User: The target is archaeal translation initiation factor IF-2 subunit beta: MDEKDYAKMLDSAIEQLPEVSDKTERFEMPVLKVLIIGNKTEIVNFSAASKHIRRDDKELLKYMSKELATFGELSGGKASFIGKFGSIAINDKFKKYVNSFVLCNECGKPDTSVVKSARQEFLKCEACGAKRPIAKS

The starting design is this minibinder: SRLRVERFRRYLVRKYGEQYEIQIAEMLDVLVKEPTRRTARRIAKMIPPSMKPILLEVVLFILNQ

The two are predicted to dock like this:
Amino acid sequence: MDEKDYAKMLDSAIEQLPEVSDKTERFEMPVLKVLIIGNKTEIVNFSAASKHIRRDDKELLKYMSKELATFGELSGGKASFIGKFGSIAINDKFKKYVNSFVLCNECGKPDTSVVKSARQEFLKCEACGAKRPIAKS
Amino acid sequence: SRLRVERFRRYLVRKYGEQYEIQIAEMLDVLVKEPTRRTARRIAKMIPPSMKPILLEVVLFILNQ
Repeated sequence: MDEKDYAKMLDSAIEQLPEVSDKTERFEMPVLKVLIIGNKTEIVNFSAASKHIRRDDKELLKYMSKELATFGELSGGKASFIGKFGSIAINDKFKKYVNSFVLCNECGKPDTSVVKSARQEFLKCEACGAKRPIAKS
Repeated sequence: SRLRVERFRRYLVRKYGEQYEIQIAEMLDVLVKEPTRRTARRIAKMIPPSMKPILLEVVLFILNQ
């Protein structure tokens, strides 16, 4: 089967999967570009992706290191992690970060920031004004 | 079942090669848990063209469950 046949069959098969309607799924998050080099995994657009979601790349590094259970470091706008991780797992964890710490639960927009009040962190939506606690310490 | 998915994973690795083992495992893990058009299209953006036949087999596997 050649490349054109696979592309057509793939599109047709995907159309048979259910479609989920969800306001929070409207945001098009960036795709992290992943290279496995030896025993390490590099995310070449790491800092650019963090800027796109309006977050500090050091905070994203901390989250990803914890989720991958490994050591990570930043250099030259890239992140490097010890271990072999593919793009699908990396982007799935990035999606979870965005859903948990970036997207507003009320309007689904990414126009949010983390604010501290007492010893608690909150996600404040600049679009609709909603505010919710987040588990960050 | 978990056993049926693991047998399929091994089948895909044998068919397409061990160089795809990590991504095959990740593809199954994500799509079995969230078998939607949106998830499949997002995965299609994350893989090289050489893996499109693998994604097709995974989607067809899910549709036949």

How does it sit?

Reply: All structures and binding outcomes here are predictions from modelled complexes, not measurements. The binder's second helix meets the target around Gly86 to Asp92. Its third brings arginines to target Glu15 and Glu25, and its fourth lays hydrophobic side chains along the target helix carrying Tyr6, Leu10 and Ile14.

User: What does Met27Ile do? Binder Met27 rests against target Ile88.

Reply: Predicted binding is reduced. Isoleucine only grazes Ile88, and binder Glu26 loses its hydrogen bond to target Gly86. A shorter, branched side chain probably reaches less well than flexible methionine.

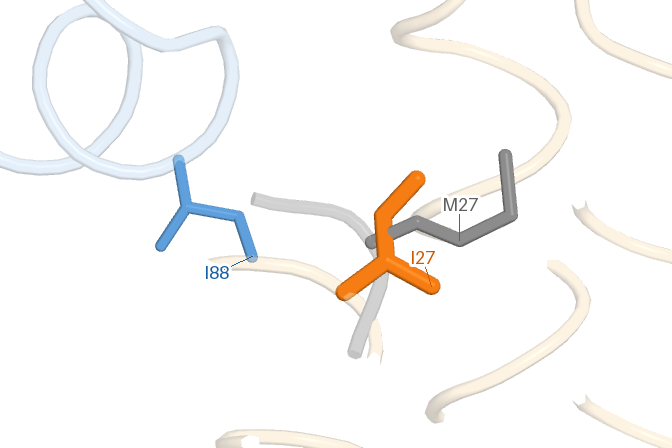
Met27Ile beside target Ile88, with the old side chain gray, the new one orange and target residues blue. The close-ups each come from a single predicted structure, whose polar contacts are dashed; a bond that most other predictions lack is treated as absent in the text.

User: And Pro53Ser, where the proline lies against target Tyr6?

Reply: The modelled interface deteriorates sharply. Serine still touches Tyr6, so the contacts explain little. Proline may offer the aromatic ring a better nonpolar surface, or steady the fourth helix.

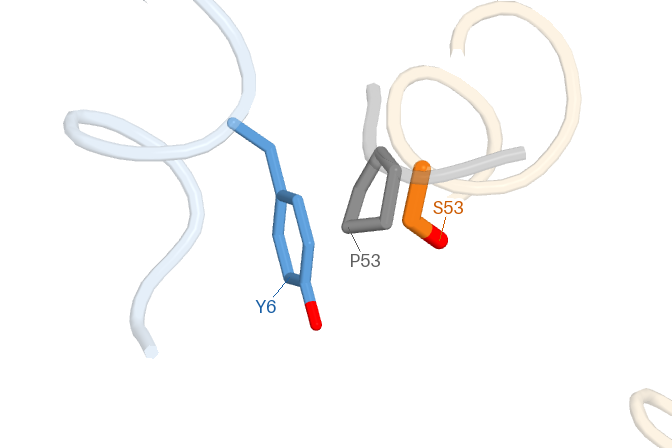
Pro53Ser beside target Tyr6.

User: Take Ile22Met/Glu34Met/Arg37His. Binder Ile22 touches target Lys84, Glu34 pairs with target Lys95, and Arg37 grips the target from Ile14 to Glu19.

Reply: Predicted binding is greatly reduced. Met22 adds target Ile36, but Met34 has no lasting partner. His37 keeps only target Ile14 and a backbone bond to Pro18, giving up the Glu15 salt bridge. The lost polar contacts may matter, though the mutations cannot be judged separately.

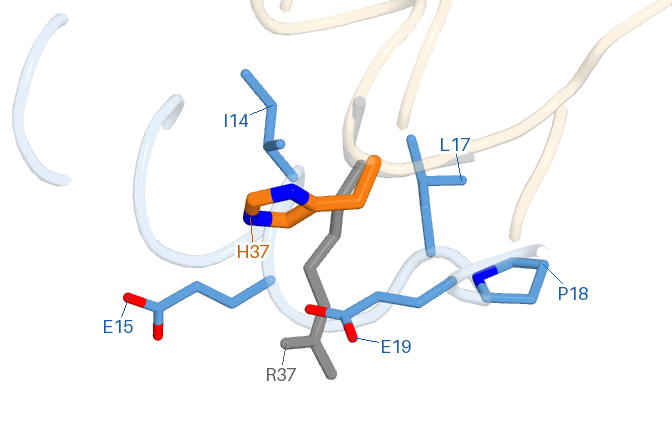
Arg37His with target Ile14, Glu15, Leu17, Pro18 and Glu19.

User: What about Val30Ile? The valine sits against target Ile88 and Asp92.

Reply: It is predicted to diminish binding severely, and the candidate has no reliable placement on the target. The site may be too tight for even one more carbon.

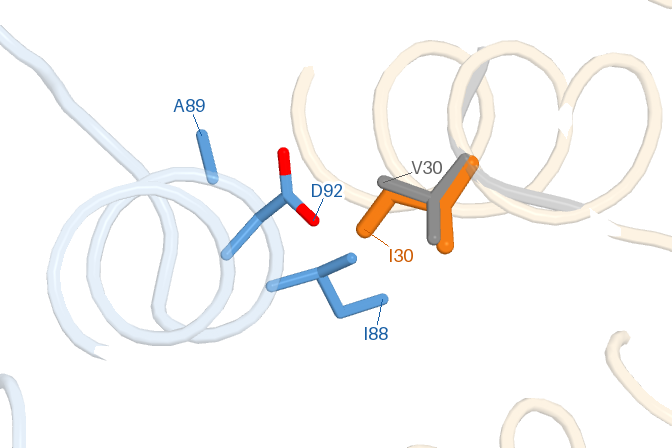
Val30Ile overlaid on the earlier design's pose, near target Ile88, Ala89 and Asp92.

User: How does Pro35Leu/Arg38Ser/Arg42Met fare? Pro35 skims target Leu17 and Pro18, Arg38 pairs with target Glu25, and Arg42 touches target Met29.

Reply: Predicted binding is improved, making this the running best. Leu35 meets target Leu17, Ser38 hydrogen-bonds to target Asp22, Glu25 and Lys95, and Met42 lies against target Asn91, Asp92 and Lys95. Removing two positive charges may ease the approach to Lys95, but no single mutation can take the credit.

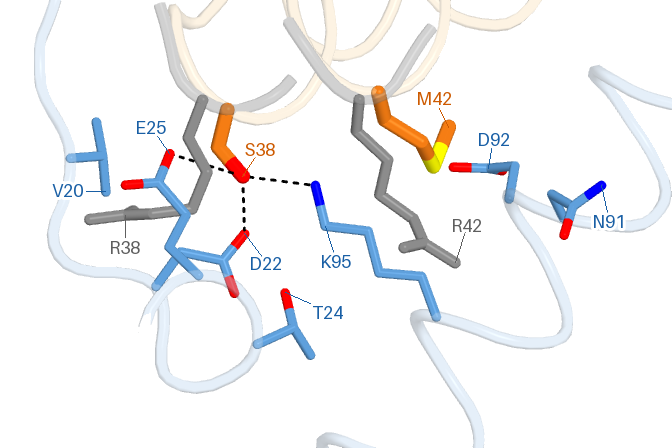
Arg38Ser/Arg42Met among target Val20, Asp22, Thr24, Glu25, Asn91, Asp92 and Lys95.

User: From there, try Glu26Asp/Arg41Pro/Leu55Ile. Glu26 hydrogen-bonds to the target backbone at Gly86, Ile88 and Ala89, Arg41 now brushes target Ile14 and Glu25, and Leu55 contacts target Leu10.

Reply: The modelled interface deteriorates badly, with no dependable binding arrangement. Aspartate shortens the reach, proline can break a helix, and isoleucine branches nearer the backbone. Any of these could be responsible.

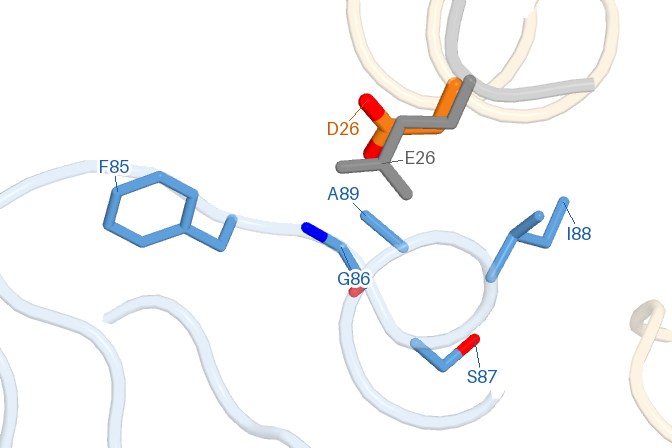
Glu26Asp overlaid on the earlier design's pose, by target residues Phe85 to Ala89.

User: And Glu26Leu alone, at that same backbone contact?

Reply: Predicted binding falls steeply, and the binder's position becomes uncertain. Glutamate's carboxylate probably caps exposed backbone NH groups at the start of a target helix, which leucine cannot do.

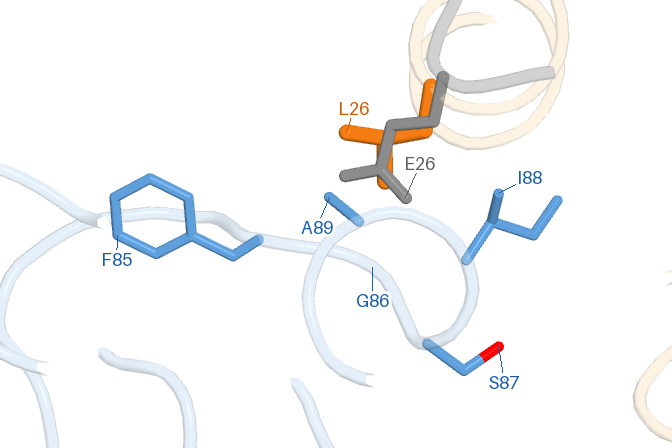
Glu26Leu overlaid on the earlier design's pose, by target residues Phe85 to Ala89.

User: What of Leu35Pro, reverting the loop residue that contacts target Leu17?

Reply: The modelled interface improves, and this becomes the running best, retaining Ser38 and Met42. Proline barely reaches Leu17, but binder Val59 regains target Ile14, and binder Leu63 regains target Ala13 and Gln16. A stiffer loop may seat the helices better. The earlier gain evidently does not need Leu35.

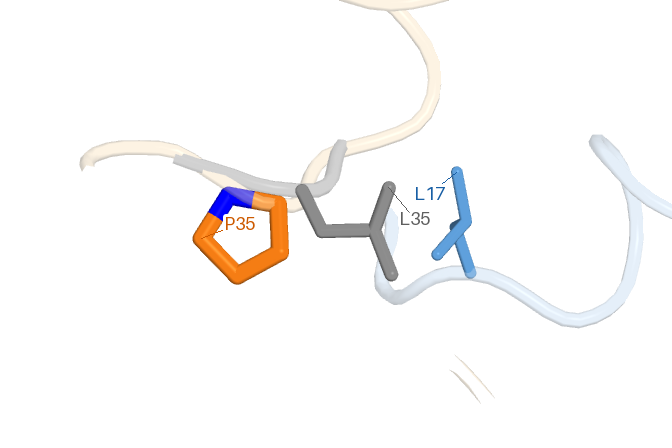
Leu35Pro beside target Leu17.

User: Consider Glu26Asp/Ser38Gly/Ile47Phe. Glu26 holds the target backbone, Ser38 hydrogen-bonds to target Asp22, and Ile47 grazes target Ile88.

Reply: Predicted binding is much reduced. Asp26 bonds to target Ser87 and Ile88 but misses Gly86 and Ala89. Gly38 makes no stable contact, and Phe47 meets Ser87. A poorer helix cap is plausible, though glycine could also loosen the binder's own helix.

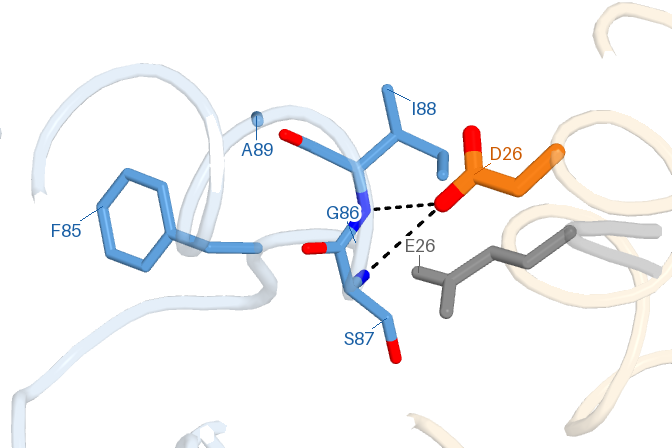
Glu26Asp with target residues Phe85 to Ala89.

User: How about Gln23Asn/Arg37Leu/Arg41Tyr? Gln23 brushes target Ile88, Arg37 forms salt bridges with target Glu15 and Glu19, and Arg41 with target Glu15 and Glu25.

Reply: The combination is predicted to diminish binding greatly. Asn23 bonds to the backbone of target Ser87 and Tyr41 to Glu15, but those salt bridges vanish, as do Arg37's side-chain bonds to the target backbone. This acidic patch seems to want a positive partner.

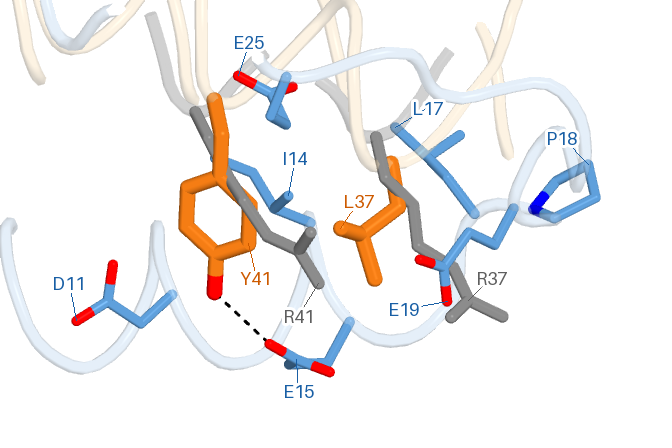
Arg37Leu/Arg41Tyr with target Asp11, Ile14, Glu15, Leu17, Pro18, Glu19 and Glu25.

User: What happens with Arg41Ala alone, given the arginine's links to target Glu15 and Glu25?

Reply: Predicted binding is essentially unchanged, so the running best stands. Alanine just skims target Ile14. Those salt bridges appear dispensable, which hints that Arg37 is the more important arginine.

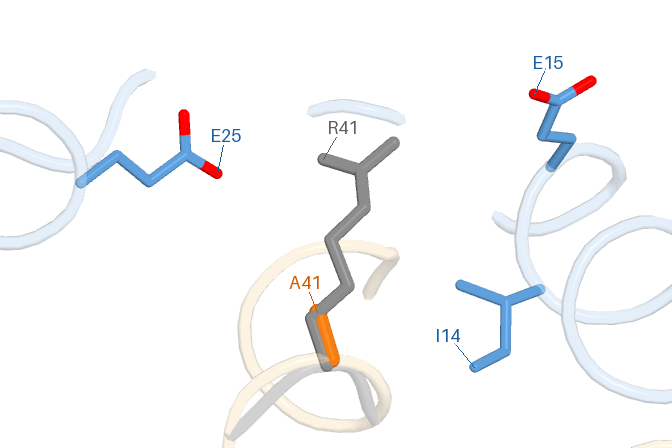
Arg41Ala with target Ile14, Glu15 and Glu25.

User: And Val30Phe? In the running best, the valine touches target Asp92.

Reply: The modelled interface deteriorates markedly. The ring contacts target Ile88, Ala89 and Asp92, but binder Met27 loses Ile88 and binder Glu34 loses its salt bridge to target Lys96. As with isoleucine, extra bulk probably disturbs a close fit.

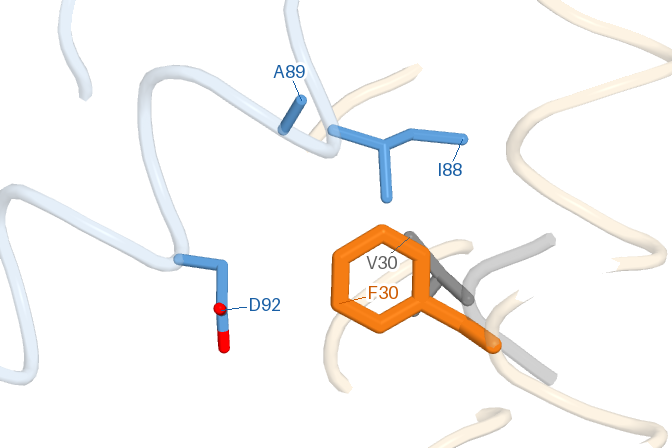
Val30Phe against target Ile88, Ala89 and Asp92.

User: What does Met27Phe do to the methionine's contact with target Ile88?

Reply: Predicted binding drops a long way. Phenylalanine meets target Ser87 instead, and binder Glu26 again loses its bond to target Gly86. Both replacements seem to shift the second helix.

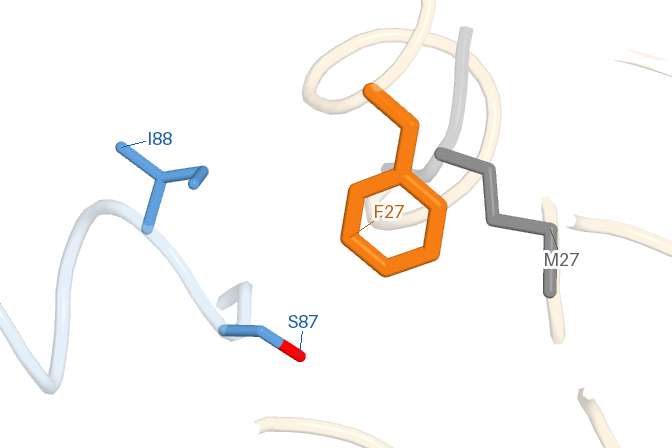
Met27Phe beside target Ser87 and Ile88.

User: Try Arg41Asn/Pro49Val/Leu60Ile. Arg41 pairs with target Glu15 and Glu25, Pro49 touches target Glu3, and Leu60 only just reaches target Ala13.

Reply: Predicted binding stays about level, and the candidate is not kept. Asn41 grazes target Ile14, Val49 still meets Glu3, and Ile60 has no persistent contact. These positions probably contribute little.

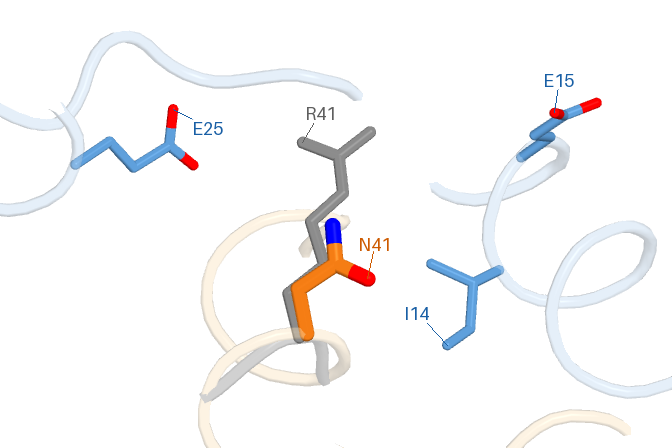
Arg41Asn with target Ile14, Glu15 and Glu25.

User: What about Leu55Pro, where the leucine lies on target Leu10?

Reply: Predicted binding is heavily reduced, and no trustworthy complex emerges. Proline likely both removes hydrophobic packing and distorts the fourth helix.

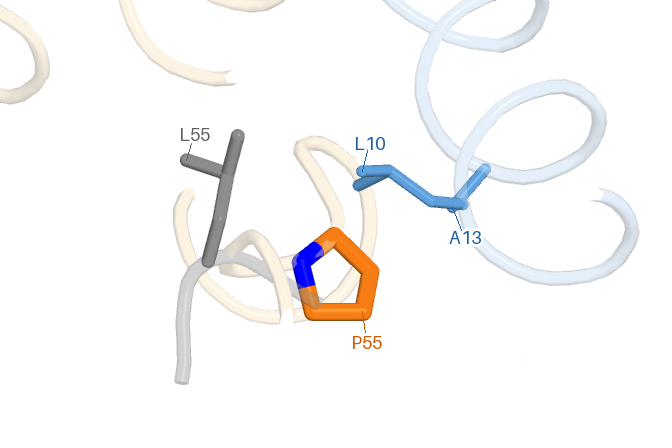
Leu55Pro overlaid on the earlier design's pose, near target Leu10 and Ala13.

User: And Ile47Ser? That loop residue lightly touches target Ile88.

Reply: The modelled interface is neither better nor worse, so Ile47 stays. Serine makes no regular contact, and the isoleucine's was probably too marginal to matter.

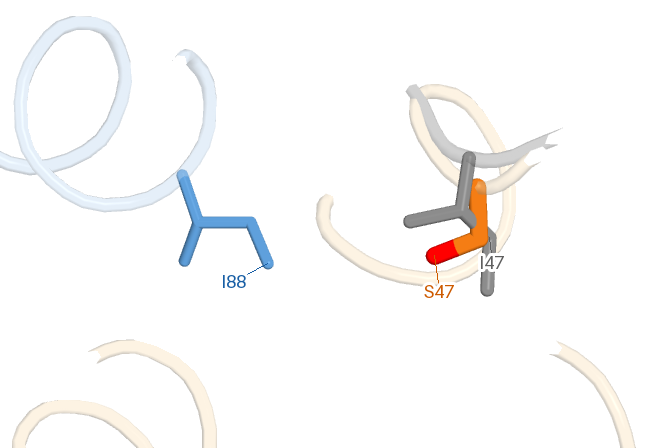
Ile47Ser near target Ile88.

User: How does Pro49Met fare, with the proline against target Glu3?

Reply: Predicted binding is about the same, leaving the running best in place. Methionine also touches Glu3. Together with the valine variant, this suggests a tolerant edge position.

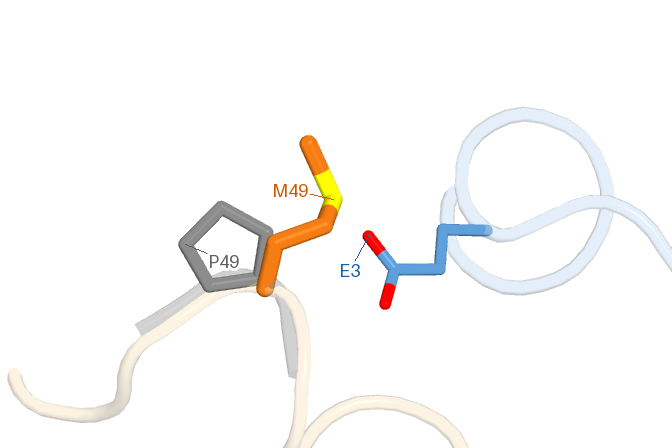
Pro49Met beside target Glu3.

User: Which design is best overall?

Reply: The starting design with Arg38Ser/Arg42Met, whose predicted binding is greatly improved over the start: SRLRVERFRRYLVRKYGEQYEIQIAEMLDVLVKEPTRSTARMIAKMIPPSMKPILLEVVLFILNQ

Its modelled interface is confident, although the two mutations' separate contributions are unknown.

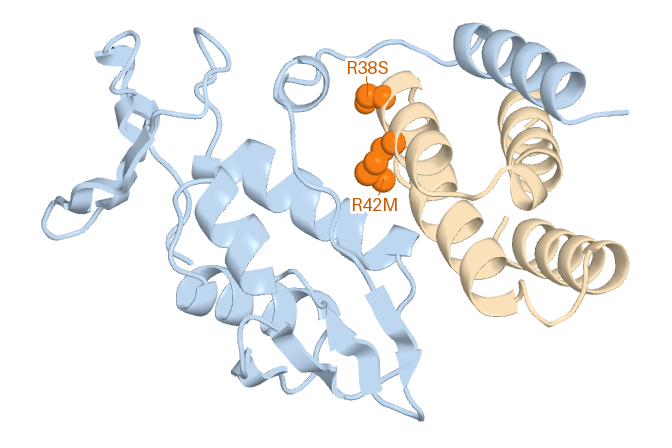
The final complex, with the target pale blue, the binder pale orange and the changed side chains as orange spheres.

User: So what does this target want from a binder?

Reply: The predictions favor glutamate at binder position 26 to hold the target backbone at Gly86, Ile88 and Ala89, with flexible Met27 on target Ile88 and compact Val30 by target Asp92. They favor small, polar Ser38 near target Asp22, paired with uncharged Met42 against target Asp92 and Lys95, and proline in the loop at 35. Arg37 looks important for target Glu15 and Glu19, though it is only ever changed alongside other residues. Binder Pro53, Leu55, Leu56, Val59 and Leu63 supply the nonpolar face for target Tyr6 to Leu17, with only the first two probed.

Binder positions 41, 47 and 49 tolerate some change. The predictions argue against leucine at 26, branched or aromatic residues at 27, added bulk at 30, serine at 53 and proline at 55.